Interviewer: The target is deoxycytidine triphosphate deaminase from Campylobacterales: MVLGFSELKDIAPKHITCLNDNNIRGSSIDLSLSEEAKIIKHARDINLFEDNIDKTTIDNMYETINLARGYPLKPQTFLYTSTCEHVTIPIDKCGLILPRSTFARLGLILPMSLYANPGYKGHLPIIIFNASPCTITIPPYIRIAQLLLLEVKGDAQPYNSFEDSKYHDESKLTSPSFNDSEIGEILEKL

The starting design is a 90-residue minibinder: SSYEKAYAKFQRATVAMWKENLDNLKKQAAEFPGNKKIQGLRKDAEAAYNAYADAFEKDKKTGDFDTSTVARSAARKALLKAFEEIIDNQ

Structure prediction before any mutation:
Amino acid sequence: MVLGFSELKDIAPKHITCLNDNNIRGSSIDLSLSEEAKIIKHARDINLFEDNIDKTTIDNMYETINLARGYPLKPQTFLYTSTCEHVTIPIDKCGLILPRSTFARLGLILPMSLYANPGYKGHLPIIIFNASPCTITIPPYIRIAQLLLLEVKGDAQPYNSFEDSKYHDESKLTSPSFNDSEIGEILEKL
Amino acid sequence: SSYEKAYAKFQRATVAMWKENLDNLKKQAAEFPGNKKIQGLRKDAEAAYNAYADAFEKDKKTGDFDTSTVARSAARKALLKAFEEIIDNQ
Repeated sequence: MVLGFSELKDIAPKHITCLNDNNIRGSSIDLSLSEEAKIIKHARDINLFEDNIDKTTIDNMYETINLARGYPLKPQTFLYTSTCEHVTIPIDKCGLILPRSTFARLGLILPMSLYANPGYKGHLPIIIFNASPCTITIPPYIRIAQLLLLEVKGDAQPYNSFEDSKYHDESKLTSPSFNDSEIGEILEKL
Repeated sequence: SSYEKAYAKFQRATVAMWKENLDNLKKQAAEFPGNKKIQGLRKDAEAAYNAYADAFEKDKKTGDFDTSTVARSAARKALLKAFEEIIDNQ
């Protein structure tokens, strides 16, 4: 079941840092953009059949930028950032990160993974794609997404689908040197 | 310009936002009065926020917010570190 307002009011301050109380909604929590982001500056072609893609080569594709002055996000470009809030997902719950209607109506798409695992700890990755024909200036700290907390029924002991050889996270082009949380490493670079 | 006015408004709102976060940190840290690590991190976050607020007041007079922007990054890191320690003690 999705956690309602009273339950979110009780649990969220214990699990989400830098949370503004006004971000707690009827059955969701609004999450804010951080100040630092990355853009692709030096694009190059990547062939995923290659097993020797160098980490330095990937890192060199990106430039760190600051959103404090607003960033003019051009059509058909990506902005790579994270939430300002640090989130700890309880081990008996999972999270869904959903776009907010206001930004979706502007043509901003959130193409990152929208699922937060039980026990996840860190800032949540936020990737914004401008699918509109217009340049849209992105300020920091806007409430870009909403988090739903769902109770996981039963024990979180899935069948053998968690074998590392079968599990991909290569949809993320961020540095392979991320520690316990890729979000935490992005924030260190802010 | 309208951009410069929006940027100054952002800077004022951001100082206020991090003050609310500091106040929340102090309230939560008060639940752990004997925990020296939490109290030390809370004191560090307070000092870092105060430095940020002082830099903002100086920057406000000149209209150049570069110094307080750097100080804000340090305050944010200190606040996050203190909050993370509190959460680890839940």

Where do they meet?

Designer: Binder helices 1 and 3 lie mostly against target loops, around Cys18, Arg69, His86 and Tyr141. Every structure and outcome here is a computer prediction, not a measurement.

Interviewer: What does Phe83Ala do? The binder's ring, on helix 3, rests against target Thr17 and Cys18.

Designer: The mutant is about level by the score, so the starting design remains the baseline. Alanine keeps only target Thr17, but new contacts elsewhere, with target Asn20 and Ile16, may compensate.

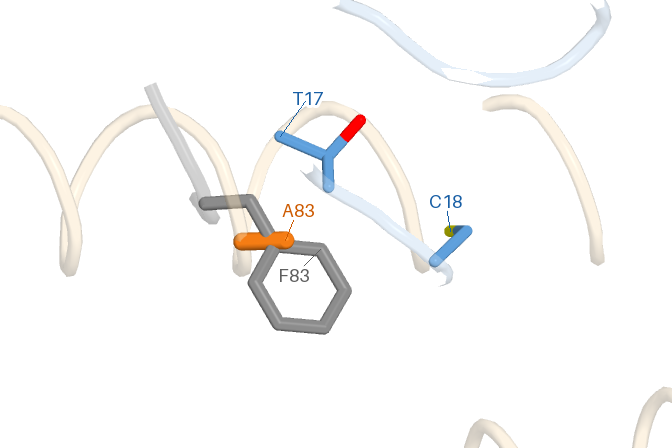
Phe83Ala, with the old side chain gray, the new one orange, and target Thr17 and Cys18 blue. The close-ups each come from a single predicted structure, whose polar contacts are dashed; only those that persist from model to model count as bonds in the text.

Interviewer: And Tyr3Phe with Gln90Ile? Binder Tyr3 touches target Arg69 and hydrogen-bonds to its backbone, while the terminal glutamine meets target Lys14.

Designer: That pair is far inferior by the score. No reliable pose emerges. Losing the tyrosine hydroxyl could matter, but either mutation may be responsible.

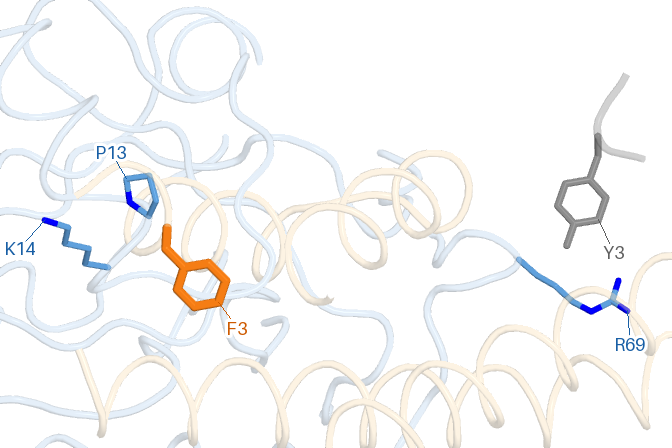
Tyr3Phe laid onto the earlier pose, with target Pro13, Lys14 and Arg69.

Interviewer: What about Asp66His with Leu80Tyr? The aspartate grazes target Arg69, and the leucine lies against target Cys18 and His123.

Designer: The score hardly moves. Histidine finds no steady partner, while tyrosine keeps leucine's contacts and hydrogen-bonds to the backbone of target Cys84. An added bond need not bring a net gain.

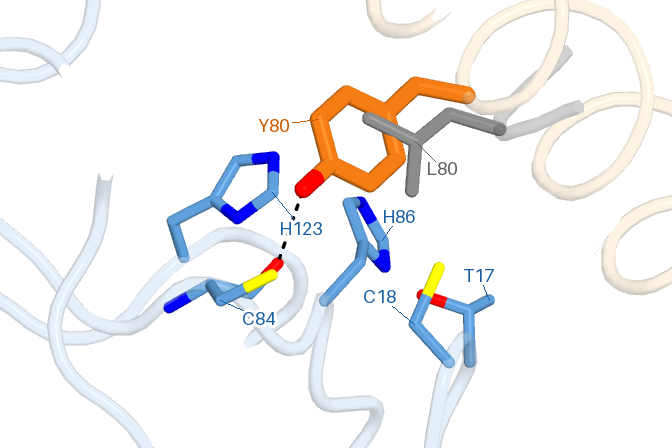
Leu80Tyr beside target Cys18, Cys84 and His123.

Interviewer: Ser73Ala and Lys77Arg change helix 3 residues that lack steady target contacts. How do they fare?

Designer: They roughly tie with the baseline. Neither replacement engages the target steadily, which probably explains it.

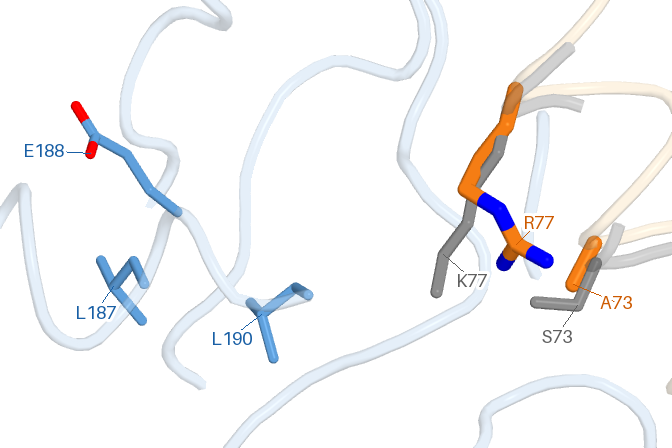
Lys77Arg and Ser73Ala, with target Leu187, Glu188 and Leu190.

Interviewer: And Met17Asp with Asp88Phe? Binder Met17 leans on target Tyr141, and binder Asp88 forms a salt bridge with target Lys121.

Designer: This mutant is inferior by the score, and its placement is uncertain. Putting a charge beside an aromatic ring could be costly, as could removing the salt bridge.

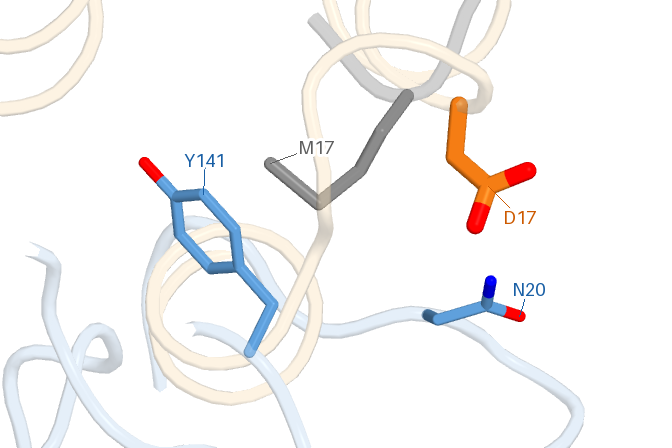
Met17Asp laid onto the earlier pose, with target Asn20 and Tyr141.

Interviewer: What happens with Phe10Ile and Ser73Glu? The phenylalanine only brushes target Pro140, and the serine has no steady partner.

Designer: There is little change by the score. Isoleucine settles against target Pro139 and Pro140, and binder Asp64 pairs with target Arg69. However, the glutamate approaches the like-charged target Glu36, and binder Trp18 and Gln90 lose packing, so the effects may cancel.

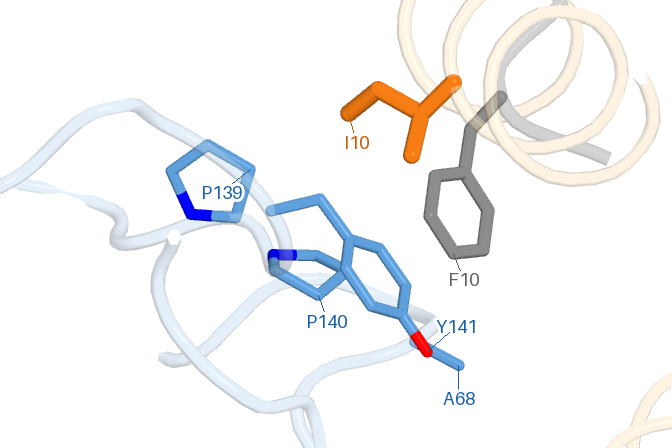
Phe10Ile near target Pro139, Pro140 and Tyr141.

Interviewer: How about Glu84Gln with Ile87Trp? The glutamate touches and hydrogen-bonds to target His86, and the isoleucine contacts target His15.

Designer: The two designs are comparable by the score. Glutamine keeps the bond. Tryptophan spans target Lys14 through Thr17 and bonds to that lysine's backbone, but binder Gln90 loses its contact there, perhaps offsetting the gain.

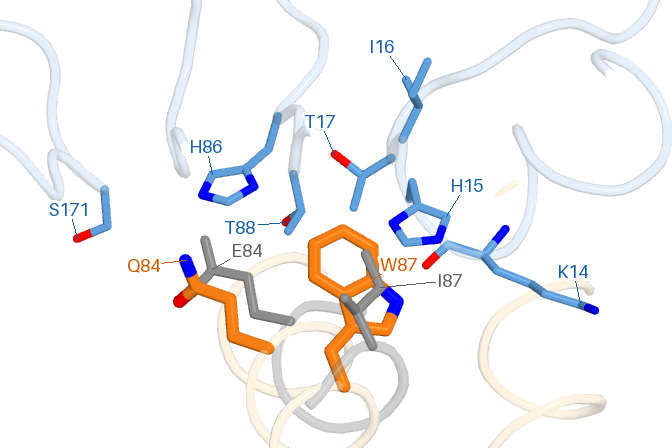
Ile87Trp and Glu84Gln, with target Lys14 through Thr17 and His86.

Interviewer: Asp54Glu sits on helix 2, without steady target contact. What follows?

Designer: Essentially no change by the score. Glutamate also stays clear of the target, so its extra length presumably goes unused.

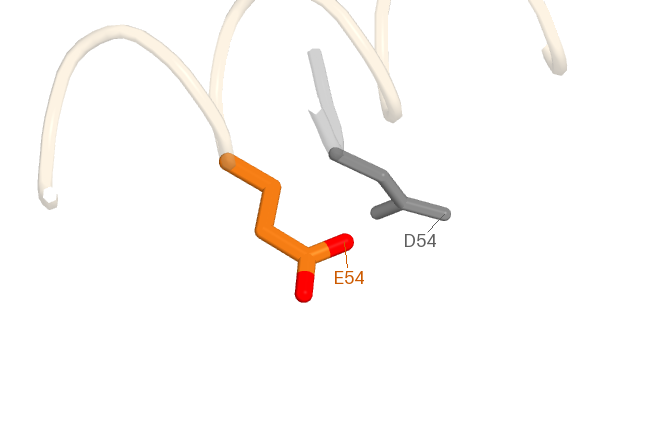
Asp54Glu, with no target residue close enough to draw.

Interviewer: And Asp88Glu, at the salt bridge to target Lys121?

Designer: It scores about the same, leaving the starting design as the baseline. The bridge persists, suggesting that either acid can reach.

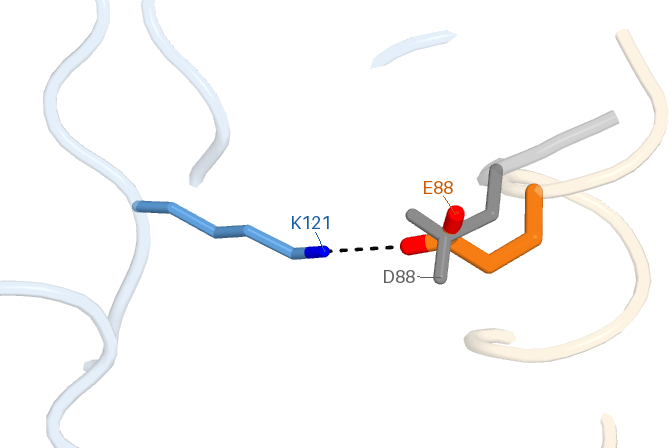
Asp88Glu beside target Lys121.

Interviewer: What does Leu80Lys do, where the leucine meets target Cys18 and His123?

Designer: It is far superior by the score and becomes the baseline. Lysine lies along target His86 and His123, hydrogen-bonding to the latter, while binder helix 1 gains contacts with target Asn20. A flexible chain with a polar tip seems to suit this partly polar patch better than leucine or a rigid tyrosine ring.

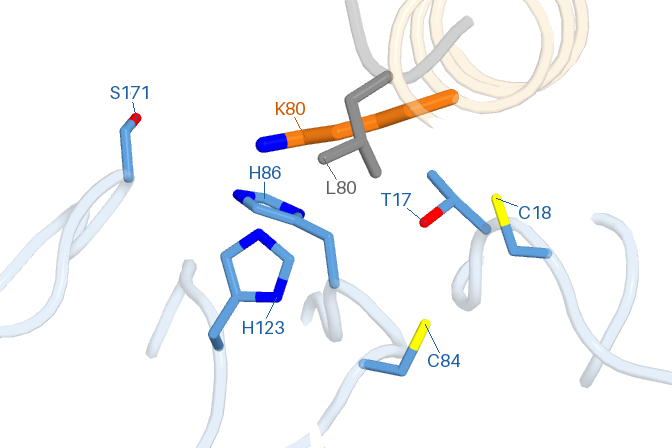
Leu80Lys among target Cys18, His86 and His123.

Interviewer: And Asn24Leu with Ile87Gly? In this baseline, the asparagine bonds to the backbone of target Leu19, and the isoleucine covers target Lys14 through Thr17.

Designer: By the score, the mutant is far inferior. Leucine only skims target Leu19, and glycine holds no steady contact. Losing the bond, the packing or both probably outweighs contacts gained elsewhere, and glycine may also loosen the helix.

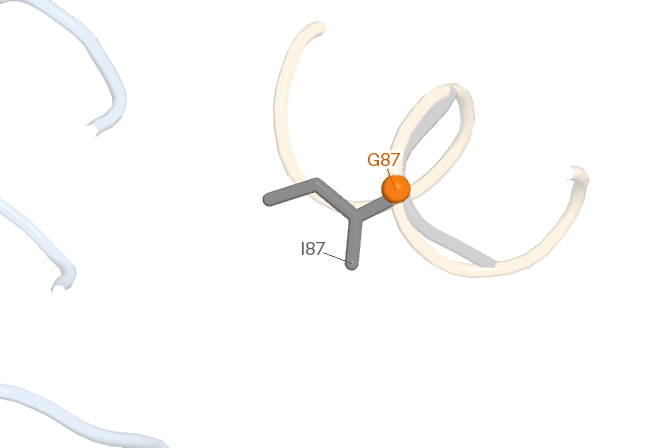
Ile87Gly, with the old binder laid onto the new pose and no target residue close enough to draw.

Interviewer: What about Thr14Val with Arg72Met? Both old residues touch target Tyr141, and the arginine forms a salt bridge with target Glu35.

Designer: Together they are far superior by the score, and both carry forward. Methionine stays against target Tyr141 without the bridge, while valine just grazes that ring. Hydrogen bonds appear from binder Tyr7 to the backbone of target Ala68, and from binder Ser73 to target Glu35, although binder Met17 and Trp18 lose packing. The ring may prefer nonpolar neighbors, but neither mutation can take sole credit.

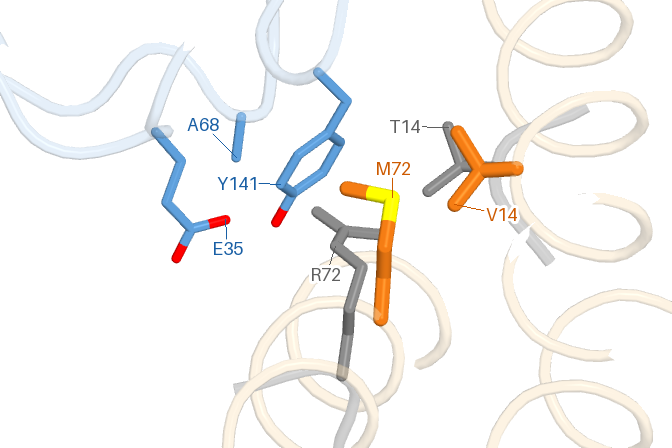
Arg72Met and Thr14Val, with target Glu35, Ala68 and Tyr141.

Interviewer: And Ser73Val with Lys80Gln? The serine now hydrogen-bonds to target Glu35, and the lysine to target His123.

Designer: This pair is superior by the score and joins the baseline. Valine rests against target Glu35, which gains a salt bridge to binder Arg76. Glutamine bonds to target Thr17 and touches target Cys18. The new polar pairings may more than replace the old, though each mutation's share is unknown.

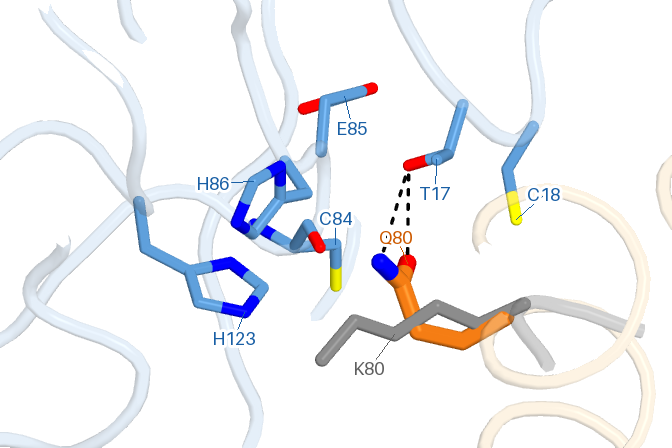
Lys80Gln near target Thr17, Cys18 and His123.

Interviewer: How does Thr69Gln fare? The binder's threonine contacts target Ala68 and Arg69, hydrogen-bonding to the arginine.

Designer: That single mutation is far inferior by the score. Glutamine retains only target Ala68, and binder Met72 loses its contact with that alanine. The longer side chain probably cannot place its polar group where threonine's hydroxyl sits.

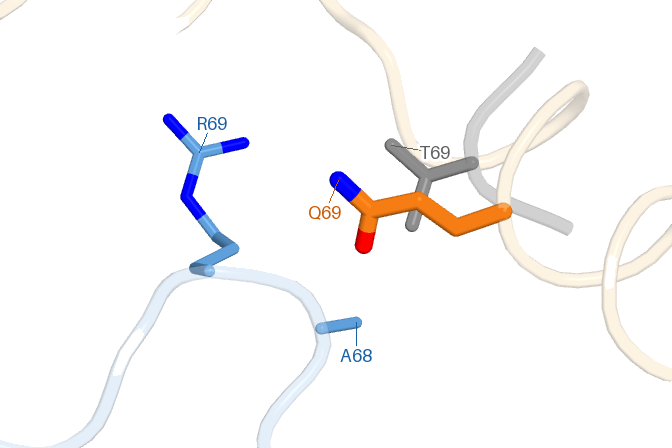
Thr69Gln beside target Ala68 and Arg69.

Interviewer: What about Glu20Arg with Gln80Asp? The glutamate touches target Asn20 and bonds to the backbone of target Asp21, despite their like charges. The glutamine meets target Thr17 and Cys18.

Designer: The result is far inferior by the score. Arginine scarcely reaches target Asn20, and binder helix 1 loses hydrogen bonds. Aspartate bonds to target Thr17 and His123 but lacks glutamine's packing. Either loss could outweigh the relief of charge repulsion.

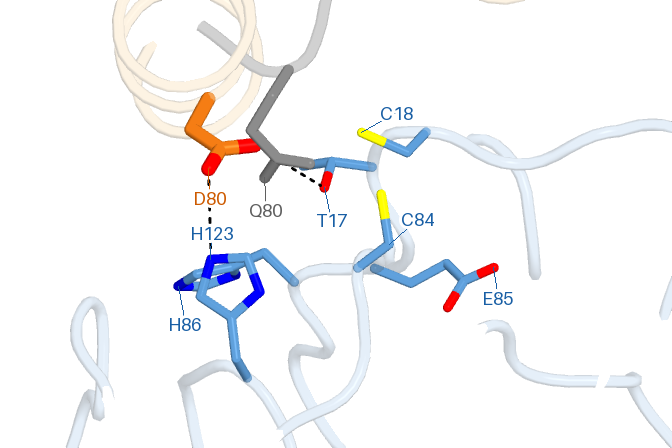
Gln80Asp among target Thr17, Cys18 and His123.

Interviewer: And Met17Leu? The methionine now makes a backbone hydrogen bond to target Asn20.

Designer: It is about even by the score, so the baseline stands. Leucine keeps the bond, which needs no particular side chain, and adds packing there, perhaps offset by binder Gln80 losing contact with target Cys18.

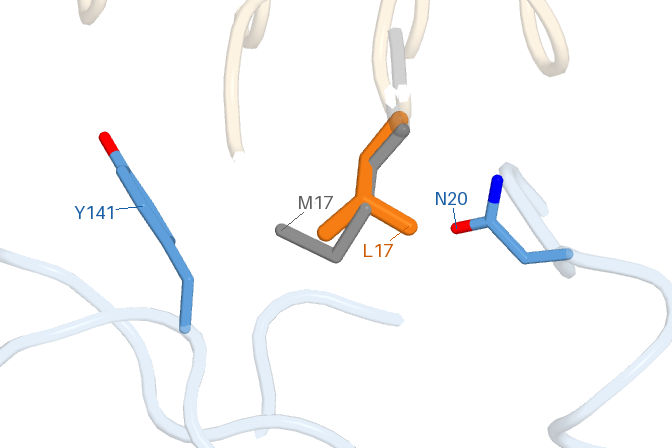
Met17Leu with target Asn20 and Tyr141.

Interviewer: Which design ranks highest overall?

Designer: The one carrying Thr14Val, Arg72Met, Ser73Val and Leu80Gln. It is far superior to the start by the score, with a confidently predicted interface: SSYEKAYAKFQRAVVAMWKENLDNLKKQAAEFPGNKKIQGLRKDAEAAYNAYADAFEKDKKTGDFDTSTVAMVAARKALQKAFEEIIDNQ

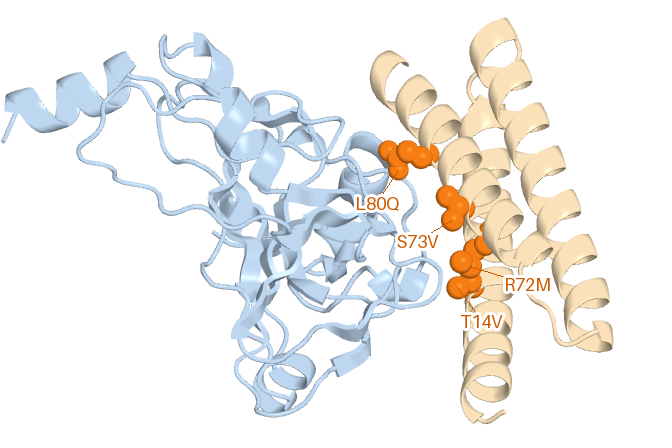
The final complex, with the target pale blue, the binder pale orange, and side chains that differ from the start as orange spheres.

Interviewer: What does this target want from a binder?

Designer: The predictions favor a flexible polar side chain, lysine or glutamine, at binder position 80, and threonine at 69 against target Arg69. Lysine and threonine have the clearest support, from single mutations. Paired mutations favor nonpolar residues at binder positions 14 and 72, beside target Tyr141, and valine at 73, beside target Glu35.

They also favor keeping the binder's hydrogen-bonding Tyr3, Glu20 and Asn24, a bulky residue at 87, and an acid at 88 for target Lys121. They argue against glutamine at binder position 69 and, less certainly because these come in pairs, against glycine at 87, arginine at 20, and aspartate at 17 or 80.